A binder that settles on a helical surface of mixed oily and charged residues has two jobs at once. It must cover the isoleucines and leucines closely enough to displace water, and it must accommodate the neighbouring lysines and carboxylates without burying their charges unpaired. That is the problem posed by this site on a bacterial DUF86 domain-containing protein, approached here with a nanobody. Every structure and binding outcome below is a prediction, with no experimental measurement behind it.

Target sequence: MSRSLKLYLEDILNSIRKIKSYTNQMTQAELSEDELKFDAVVYNLQIIGEATKNIPEDIRDRQIHIEWKKIIALRNIITHAYFSIDDEIVWDIIQTKLDPLKTCIELILKTENLEDNNEL

Starting nanobody: EVQLLESGGGEVQPGGSLRLSCAASGFTFSEGYMSWYRQAPGKQREWVSVIGRKHMTLYAESVKGRFTISRDNAKNTLYLQMSSLRAEDTAVYYCAKLKSFFSWTPEYWGQGTLVTVKP

In silico complex, binder last:
Amino acid sequence: MSRSLKLYLEDILNSIRKIKSYTNQMTQAELSEDELKFDAVVYNLQIIGEATKNIPEDIRDRQIHIEWKKIIALRNIITHAYFSIDDEIVWDIIQTKLDPLKTCIELILKTENLEDNNEL
Amino acid sequence: EVQLLESGGGEVQPGGSLRLSCAASGFTFSEGYMSWYRQAPGKQREWVSVIGRKHMTLYAESVKGRFTISRDNAKNTLYLQMSSLRAEDTAVYYCAKLKSFFSWTPEYWGQGTLVTVKP
């Protein structure tokens, strides 16, 4: 395969980390008015959606509480209809969906024996 | 009490079109996140489309480009315009109300309306 599963999973985690860093201690109104940070958040959501397409479906199916198809569909809207993106929905993703996704991806890394033990 | 009442199902030829409606009551419709799901015979219920409070929509890959979700907040009605219908679209279609745009499980379901695409 042209890119390993581990690299896709790490792309998701890195993008989650970036989004949380960019929006730390911000309100929804502050994010909506900060064009640079808003664009950076949406760009990282696109990366998450693209990387998610490359997680094997049998692995995704074991995590039934994650709406994988909606994550993938979000990437498509960002690519083709960026100006249709609703600030309120982006904010809800940041506040309620990133942490469950992070936990899920960390579990996949552990379960598939993909953790980087050499970084100690 | 939240009620979701679907209508507009029926039989249609391959390549045909149907418009489903969902009359909603018991909540402020304009504030609701609304979705369509479907269940083919012998299969699990699957997500079809979702619409936010404004104009943001998402579609499952299997229906993208053929189905259009919309809402009329003045009529408290959710719609699904289906075109280029295929045999694989045969299913009971359910209107659903979500707690949030990315909710895993709808909080309320309609009773469903049957769409049959003839072979």

Residues are numbered sequentially along each chain, not by an antibody scheme. In the starting model, the nanobody's CDR2 lies against target Ala73, Ile77 and the stretch from Ser84 to Ile89. CDR3 meets target Glu67, Lys70, Leu74, Ile89, Ile93 and Lys97, and framework residues Trp47 and Glu61 also make contact. Each variant is built from, and compared with, the best design so far, called the incumbent. Substitutions are always in the nanobody.

Thr57→Ala shortens a CDR2 residue that only grazes target Ile77. My read is a probable gain in predicted affinity, and the variant becomes the incumbent. Alanine grazes Ile77 just as threonine does, so the contacts do not explain the gain.

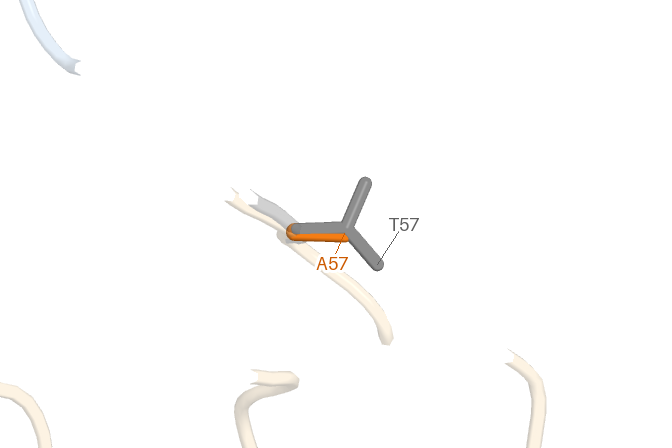
Thr57→Ala is shown with the old side chain gray and the new one orange; target residues, blue in close-ups, are too distant to appear here. Only one of the repeated predictions is pictured each time, with dashes for its possible hydrogen bonds; the text counts only contacts that most of the models share.

Leu98→Gln puts an amide in CDR3, where leucine brushes target Lys70. This is predicted to hurt binding, so Leu98 stays. Glutamine keeps the faint contact, but nanobody Phe101 loses its backbone hydrogen bond to target Lys70. The harm may therefore be indirect, passed along through the shape of the loop.

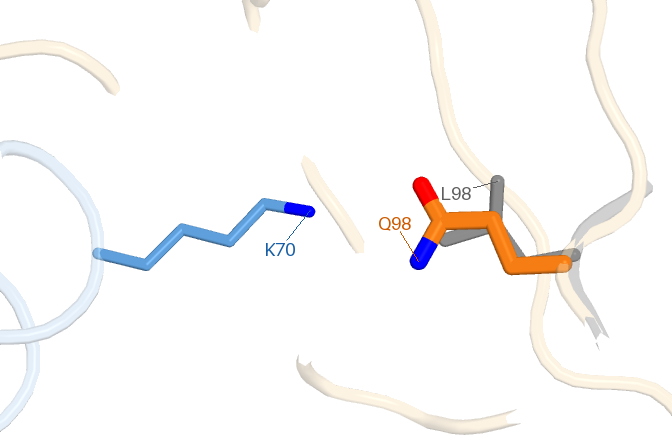
Leu98→Gln is shown beside target Lys70.

Ser100→Arg/Phe101→Leu changes adjacent CDR3 residues. The serine hardly reaches target Asp92, while the phenylalanine rests on target Ile89 and hydrogen-bonds through its backbone to Lys70. Against the incumbent, the computed result is far worse. The model finds no reliable binding arrangement, and either the bulky new cation or the missing ring could be responsible.

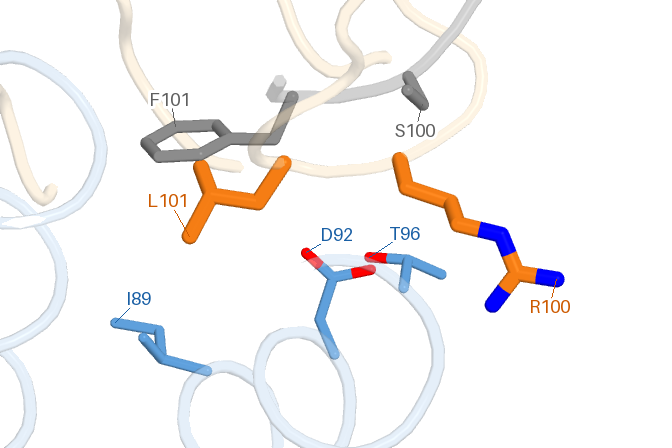
Ser100→Arg/Phe101→Leu is shown with target Ile89, Asp92 and Thr96.

Phe102→Trp enlarges a CDR3 ring lying among target Lys70, Ile89, Ile93 and Lys97. I read the prediction as no real difference, and phenylalanine is kept. Tryptophan holds those contacts and adds target Leu74. The patch seems to have room for a larger hydrophobic group without rewarding the extra size.

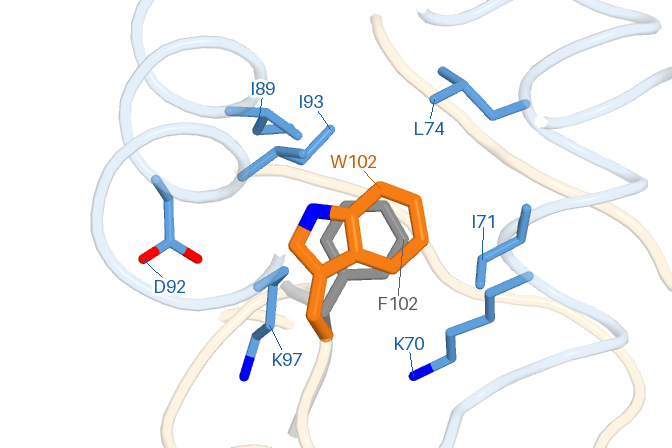
Phe102→Trp is shown among target Lys70, Leu74, Ile89, Ile93 and Lys97.

Leu58→Phe introduces a ring where CDR2 presses on target Lys70, Ala73 and Ile77. In the model it hurts binding badly, and no dependable pose remains. Both side chains are hydrophobic, so shape is the likely issue: a broad, rigid ring may not fit where leucine lies against the helix.

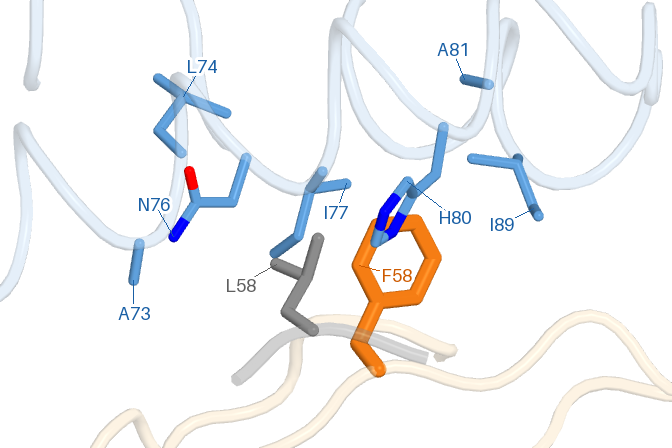
Leu58→Phe is shown near target Ala73, Leu74, Asn76 and Ile77.

Gly52→Ala/Leu58→Asp adds a methyl group to a CDR2 glycine that skims target Ile89, and puts a charge in place of the leucine covering target Lys70, Ala73 and Ile77. The pair ranks far below the incumbent in predicted binding and cannot be placed with confidence. Stripping water from a carboxylate at a largely nonpolar patch would be costly, though crowding at position 52 may also contribute.

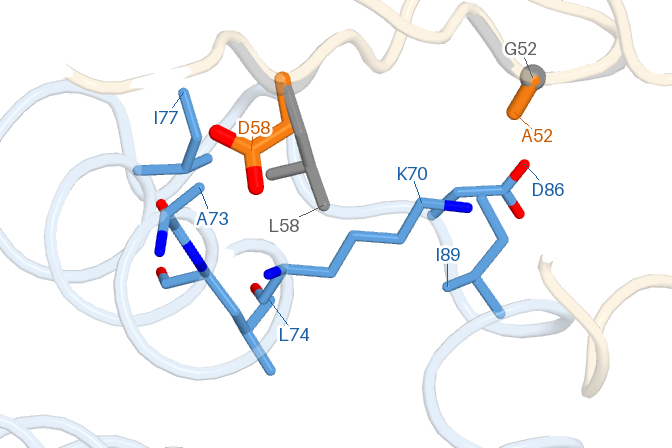
Gly52→Ala/Leu58→Asp is laid onto the incumbent's pose, near target Lys70, Ala73, Ile77 and Ile89.

Tyr59→Gly/Phe101→Tyr removes a CDR2 side chain in marginal contact with target Ala73 and adds a hydroxyl to the ring on target Ile89. My read is a large loss in predicted affinity. The pose becomes uncertain. Glycine may loosen CDR2, or the hydroxyl may sit poorly against a hydrocarbon neighbour, and the pair cannot separate these effects.

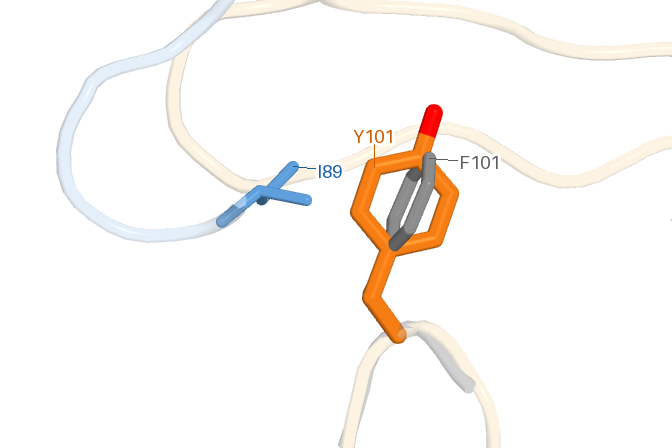
Phe101→Tyr is shown by target Ile89, with the variant laid onto the incumbent's pose.

Consider Met56→Leu, at a CDR2 position that lies across target Ile85, Asp86 and Ile89. It is expected to weaken binding severely, and the model no longer settles on a complex. Although the exchange is usually considered conservative, leucine is shorter and branched, and this spot may need methionine's reach and flexibility.

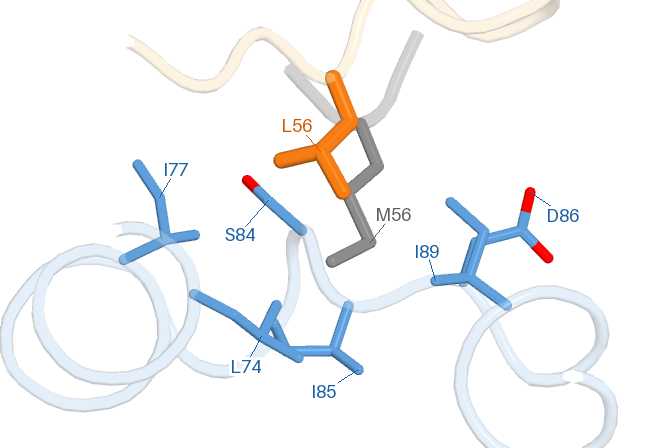
Met56→Leu is shown with target Ile77, Ile85, Asp86 and Ile89.

Phe101→Leu/Ser103→Thr alters two CDR3 residues whose backbones hydrogen-bond to target Lys70, the first also leaning on target Ile89. Relative to the incumbent, predicted binding is much worse, with no trustworthy geometry to inspect. Leucine at 101 has now appeared in two unfavourable pairs, which casts suspicion on it, though threonine's branch could also disturb the backbone.

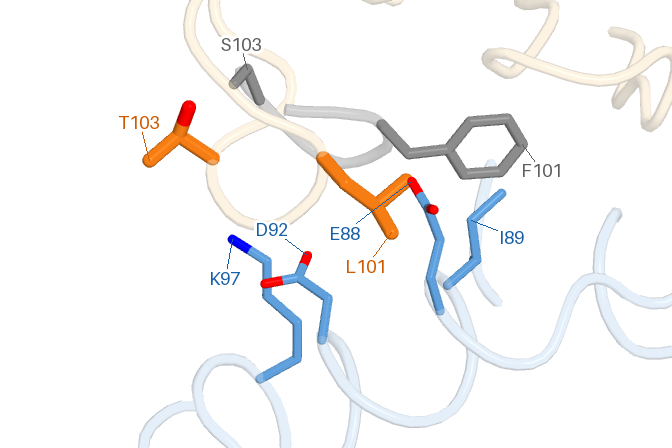
Phe101→Leu/Ser103→Thr is laid onto the incumbent's pose, with target Glu88, Ile89, Asp92 and Lys97.

Leu98→Asp/Trp104→Tyr replaces the leucine that brushes target Lys70, along with a CDR3 tryptophan that touches target Ile64 and Glu67 and makes a backbone hydrogen bond to the latter. I read this as a probable gain in modelled affinity, and both substitutions join Ala57 in the incumbent. Asp98 has no consistent target contact, Tyr104 lies against target His65 and Glu67, and nanobody Tyr33 gains a contact with target Ile89. A smaller ring with a polar tip may suit this partly polar target loop, but neither substitution can be credited alone.

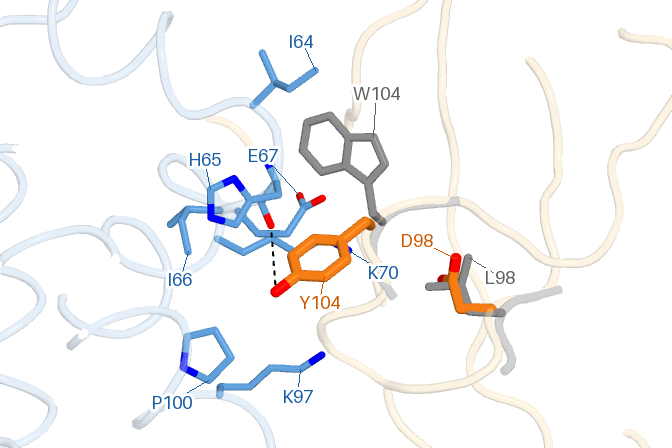
Leu98→Asp/Trp104→Tyr is shown with target Ile64, His65, Glu67 and Lys70.

Phe101→Tyr/Ser103→Tyr places phenols at both positions that bond through their backbones to target Lys70, including the one over Ile89. The prediction is that this greatly hurts binding, and no clear pose emerges. The hydroxyl at 101 is again a suspect, as is the much greater bulk at 103.

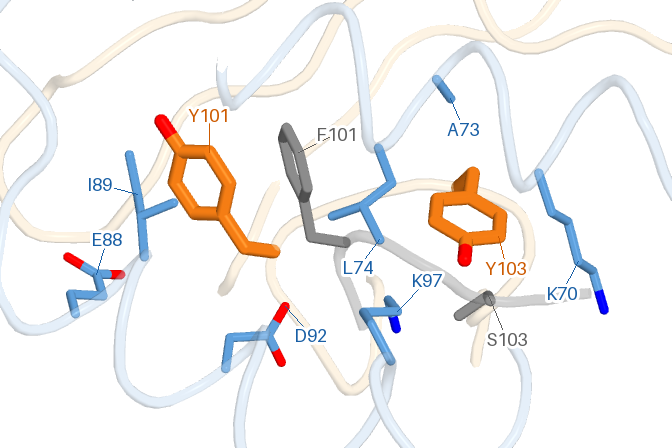
Phe101→Tyr/Ser103→Tyr is shown with target Lys70, Glu88, Ile89 and Asp92.

Leu58→Asn/Phe102→Leu changes the leucine now touching target Lys70, Ala73, Leu74 and Ile77, and the ring touching target Lys70, Leu74, Ile93 and Lys97. Set against the incumbent, it is computed to be far worse, and its placement is unresolved. A polar amide probably covers the helix poorly, in keeping with the aspartate variant at 58, but the shorter side chain at 102 may share the blame.

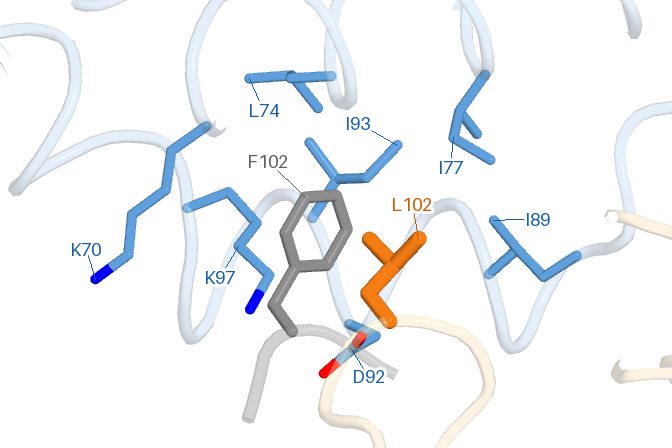
Phe102→Leu is shown among target Lys70, Leu74, Ile93 and Lys97.

His55→Gly/Phe102→Met removes a CDR2 histidine that has no lasting target contact in the incumbent, and swaps the ring on target Lys70, Leu74, Ile93 and Lys97 for a flexible thioether. My read of the prediction is a gain in affinity, and both are carried forward. Met102 keeps those neighbours and reaches target Ile71, while Gly55 still makes no regular contact. Nanobody Met56 gains target Ile77, and nanobody Leu58 lets go of target Lys70. Methionine may mould itself to the space between helices, and glycine may let CDR2 resettle; their separate contributions are unknown.

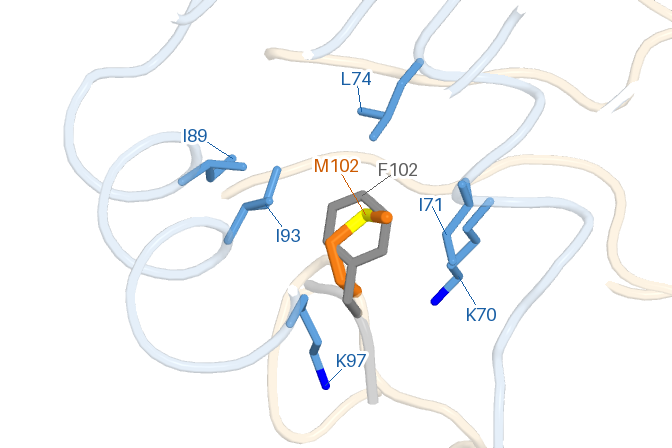
Phe102→Met is shown among target Lys70, Ile71, Leu74, Ile93 and Lys97.

Take Asp98→Leu/Tyr104→Thr. The aspartate now just skims target Lys70, while the tyrosine lies on target Ile64, His65 and Glu67 and hydrogen-bonds to the Ile64 backbone. The pair leaves predicted binding about unchanged, so the incumbent stands. Leu98 also skims Lys70, and Thr104 keeps only faint contact with His65 and Glu67. The contacts do not explain the tie: the tyrosine's interactions may be dispensable, or the substitutions may offset each other.

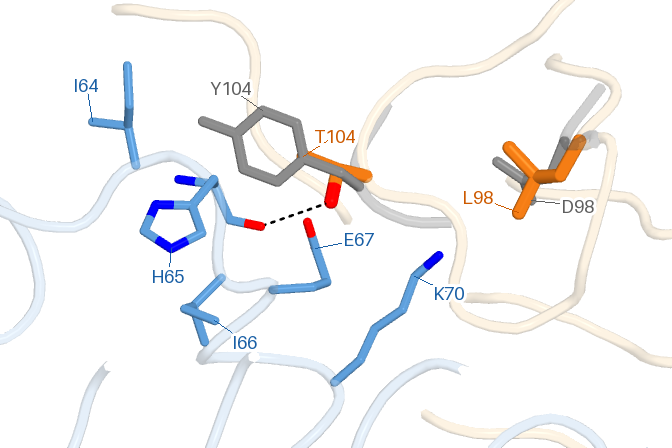
Asp98→Leu/Tyr104→Thr is shown with target Ile64, His65, Glu67 and Lys70.

Met56→Arg brings a long cation to the position touching target Ile77, Ile85, Asp86 and Ile89. Compared with the incumbent, modelled binding is far worse, and no convincing complex forms. Arginine could in principle pair with Asp86, but burying its charge among isoleucines probably costs more than that would repay.

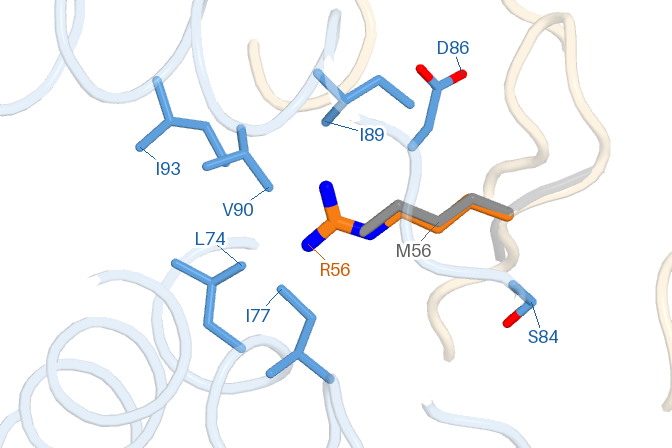
Met56→Arg is laid onto the incumbent's pose, near target Ile77, Asp86 and Ile89.

Met56→Ala/Tyr104→Phe trims the methionine on that same patch and removes the hydroxyl from the tyrosine that bonds to the backbone of target Ile64. I read this as a steep drop in predicted affinity, with the pose left in doubt. Lost packing at 56 is the likelier cause, given that position's sensitivity, although alanine is not tested alone.

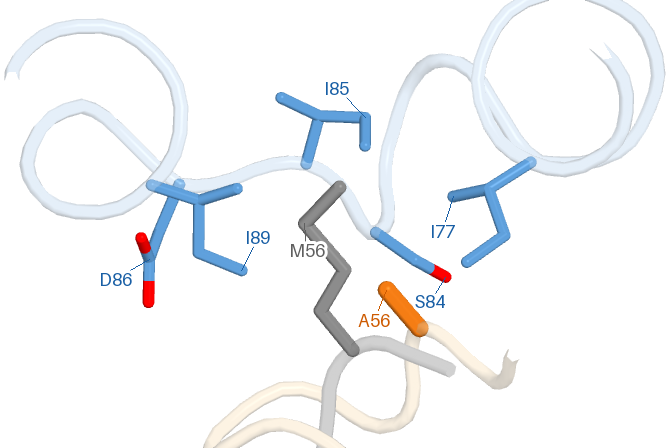
Met56→Ala is shown with target Ile77, Ser84, Ile85, Asp86 and Ile89.

Phe101→Ser puts a small polar side chain on the residue that covers target Ile89 and bonds through its backbone to Lys70. This is predicted to damage binding heavily, and the model cannot dock the variant reliably. Serine has the same backbone groups, so the ring itself appears to matter, perhaps both by covering Ile89 and by holding the loop in position.

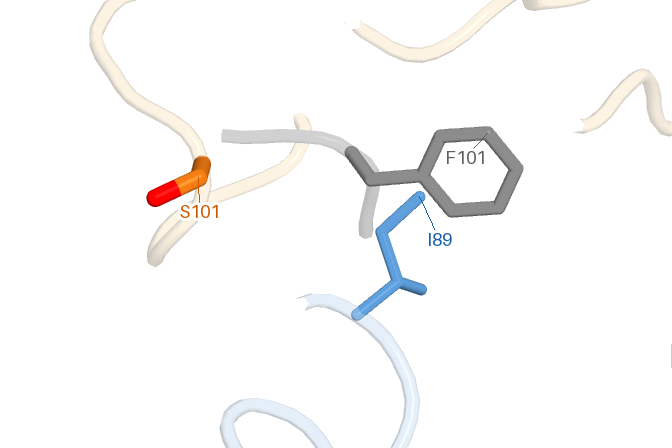
Phe101→Ser is laid onto the incumbent's pose beside target Ile89.

The best design of the series carries His55→Gly/Thr57→Ala/Leu98→Asp/Phe102→Met/Trp104→Tyr. It ranks far above the start in predicted binding, and its interface is modelled with confidence.

Final nanobody: EVQLLESGGGEVQPGGSLRLSCAASGFTFSEGYMSWYRQAPGKQREWVSVIGRKGMALYAESVKGRFTISRDNAKNTLYLQMSSLRAEDTAVYYCAKDKSFMSYTPEYWGQGTLVTVKP

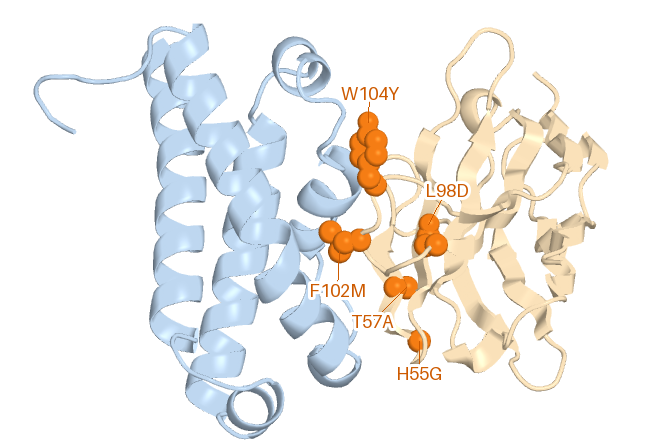
The final complex is shown with the target pale blue, the nanobody pale orange and the side chains that differ from the start as orange spheres.

The predictions favor a binder that meets this target's nonpolar patches with hydrophobic side chains of particular shapes. Three nanobody positions stand out, because a single substitution at each is enough to unsettle the complex. Position 56 favors a slender, uncharged methionine across target Ile77, Ile85, Asp86 and Ile89. Position 58 favors leucine against target Ala73, and position 101 favors phenylalanine on target Ile89. The backbones of nanobody Phe101 and Ser103 hydrogen-bond to target Lys70 in both the starting and final models, and that geometry looks worth preserving. The framework supplies further contacts, untested here: Trp47 on target Lys69, Lys70 and Ala73, and Glu61 in a salt bridge with target Arg75.

There is more latitude elsewhere in the nanobody. Position 102 accepts phenylalanine, tryptophan or methionine against target Leu74, Ile93 and the flanking lysines, with methionine favored in combination with Gly55. Alanine is preferred to threonine at 57. Tyr104 with Asp98 suits the target's Ile64 to Glu67 loop, though Thr104 with Leu98 does about as well. The predictions argue against leucine or arginine at 56, phenylalanine at 58, glutamine at 98 and serine at 101. On the weaker evidence of paired substitutions, they also discourage alanine at 56, polar residues at 58, leucine or tyrosine at 101, and added bulk at 103.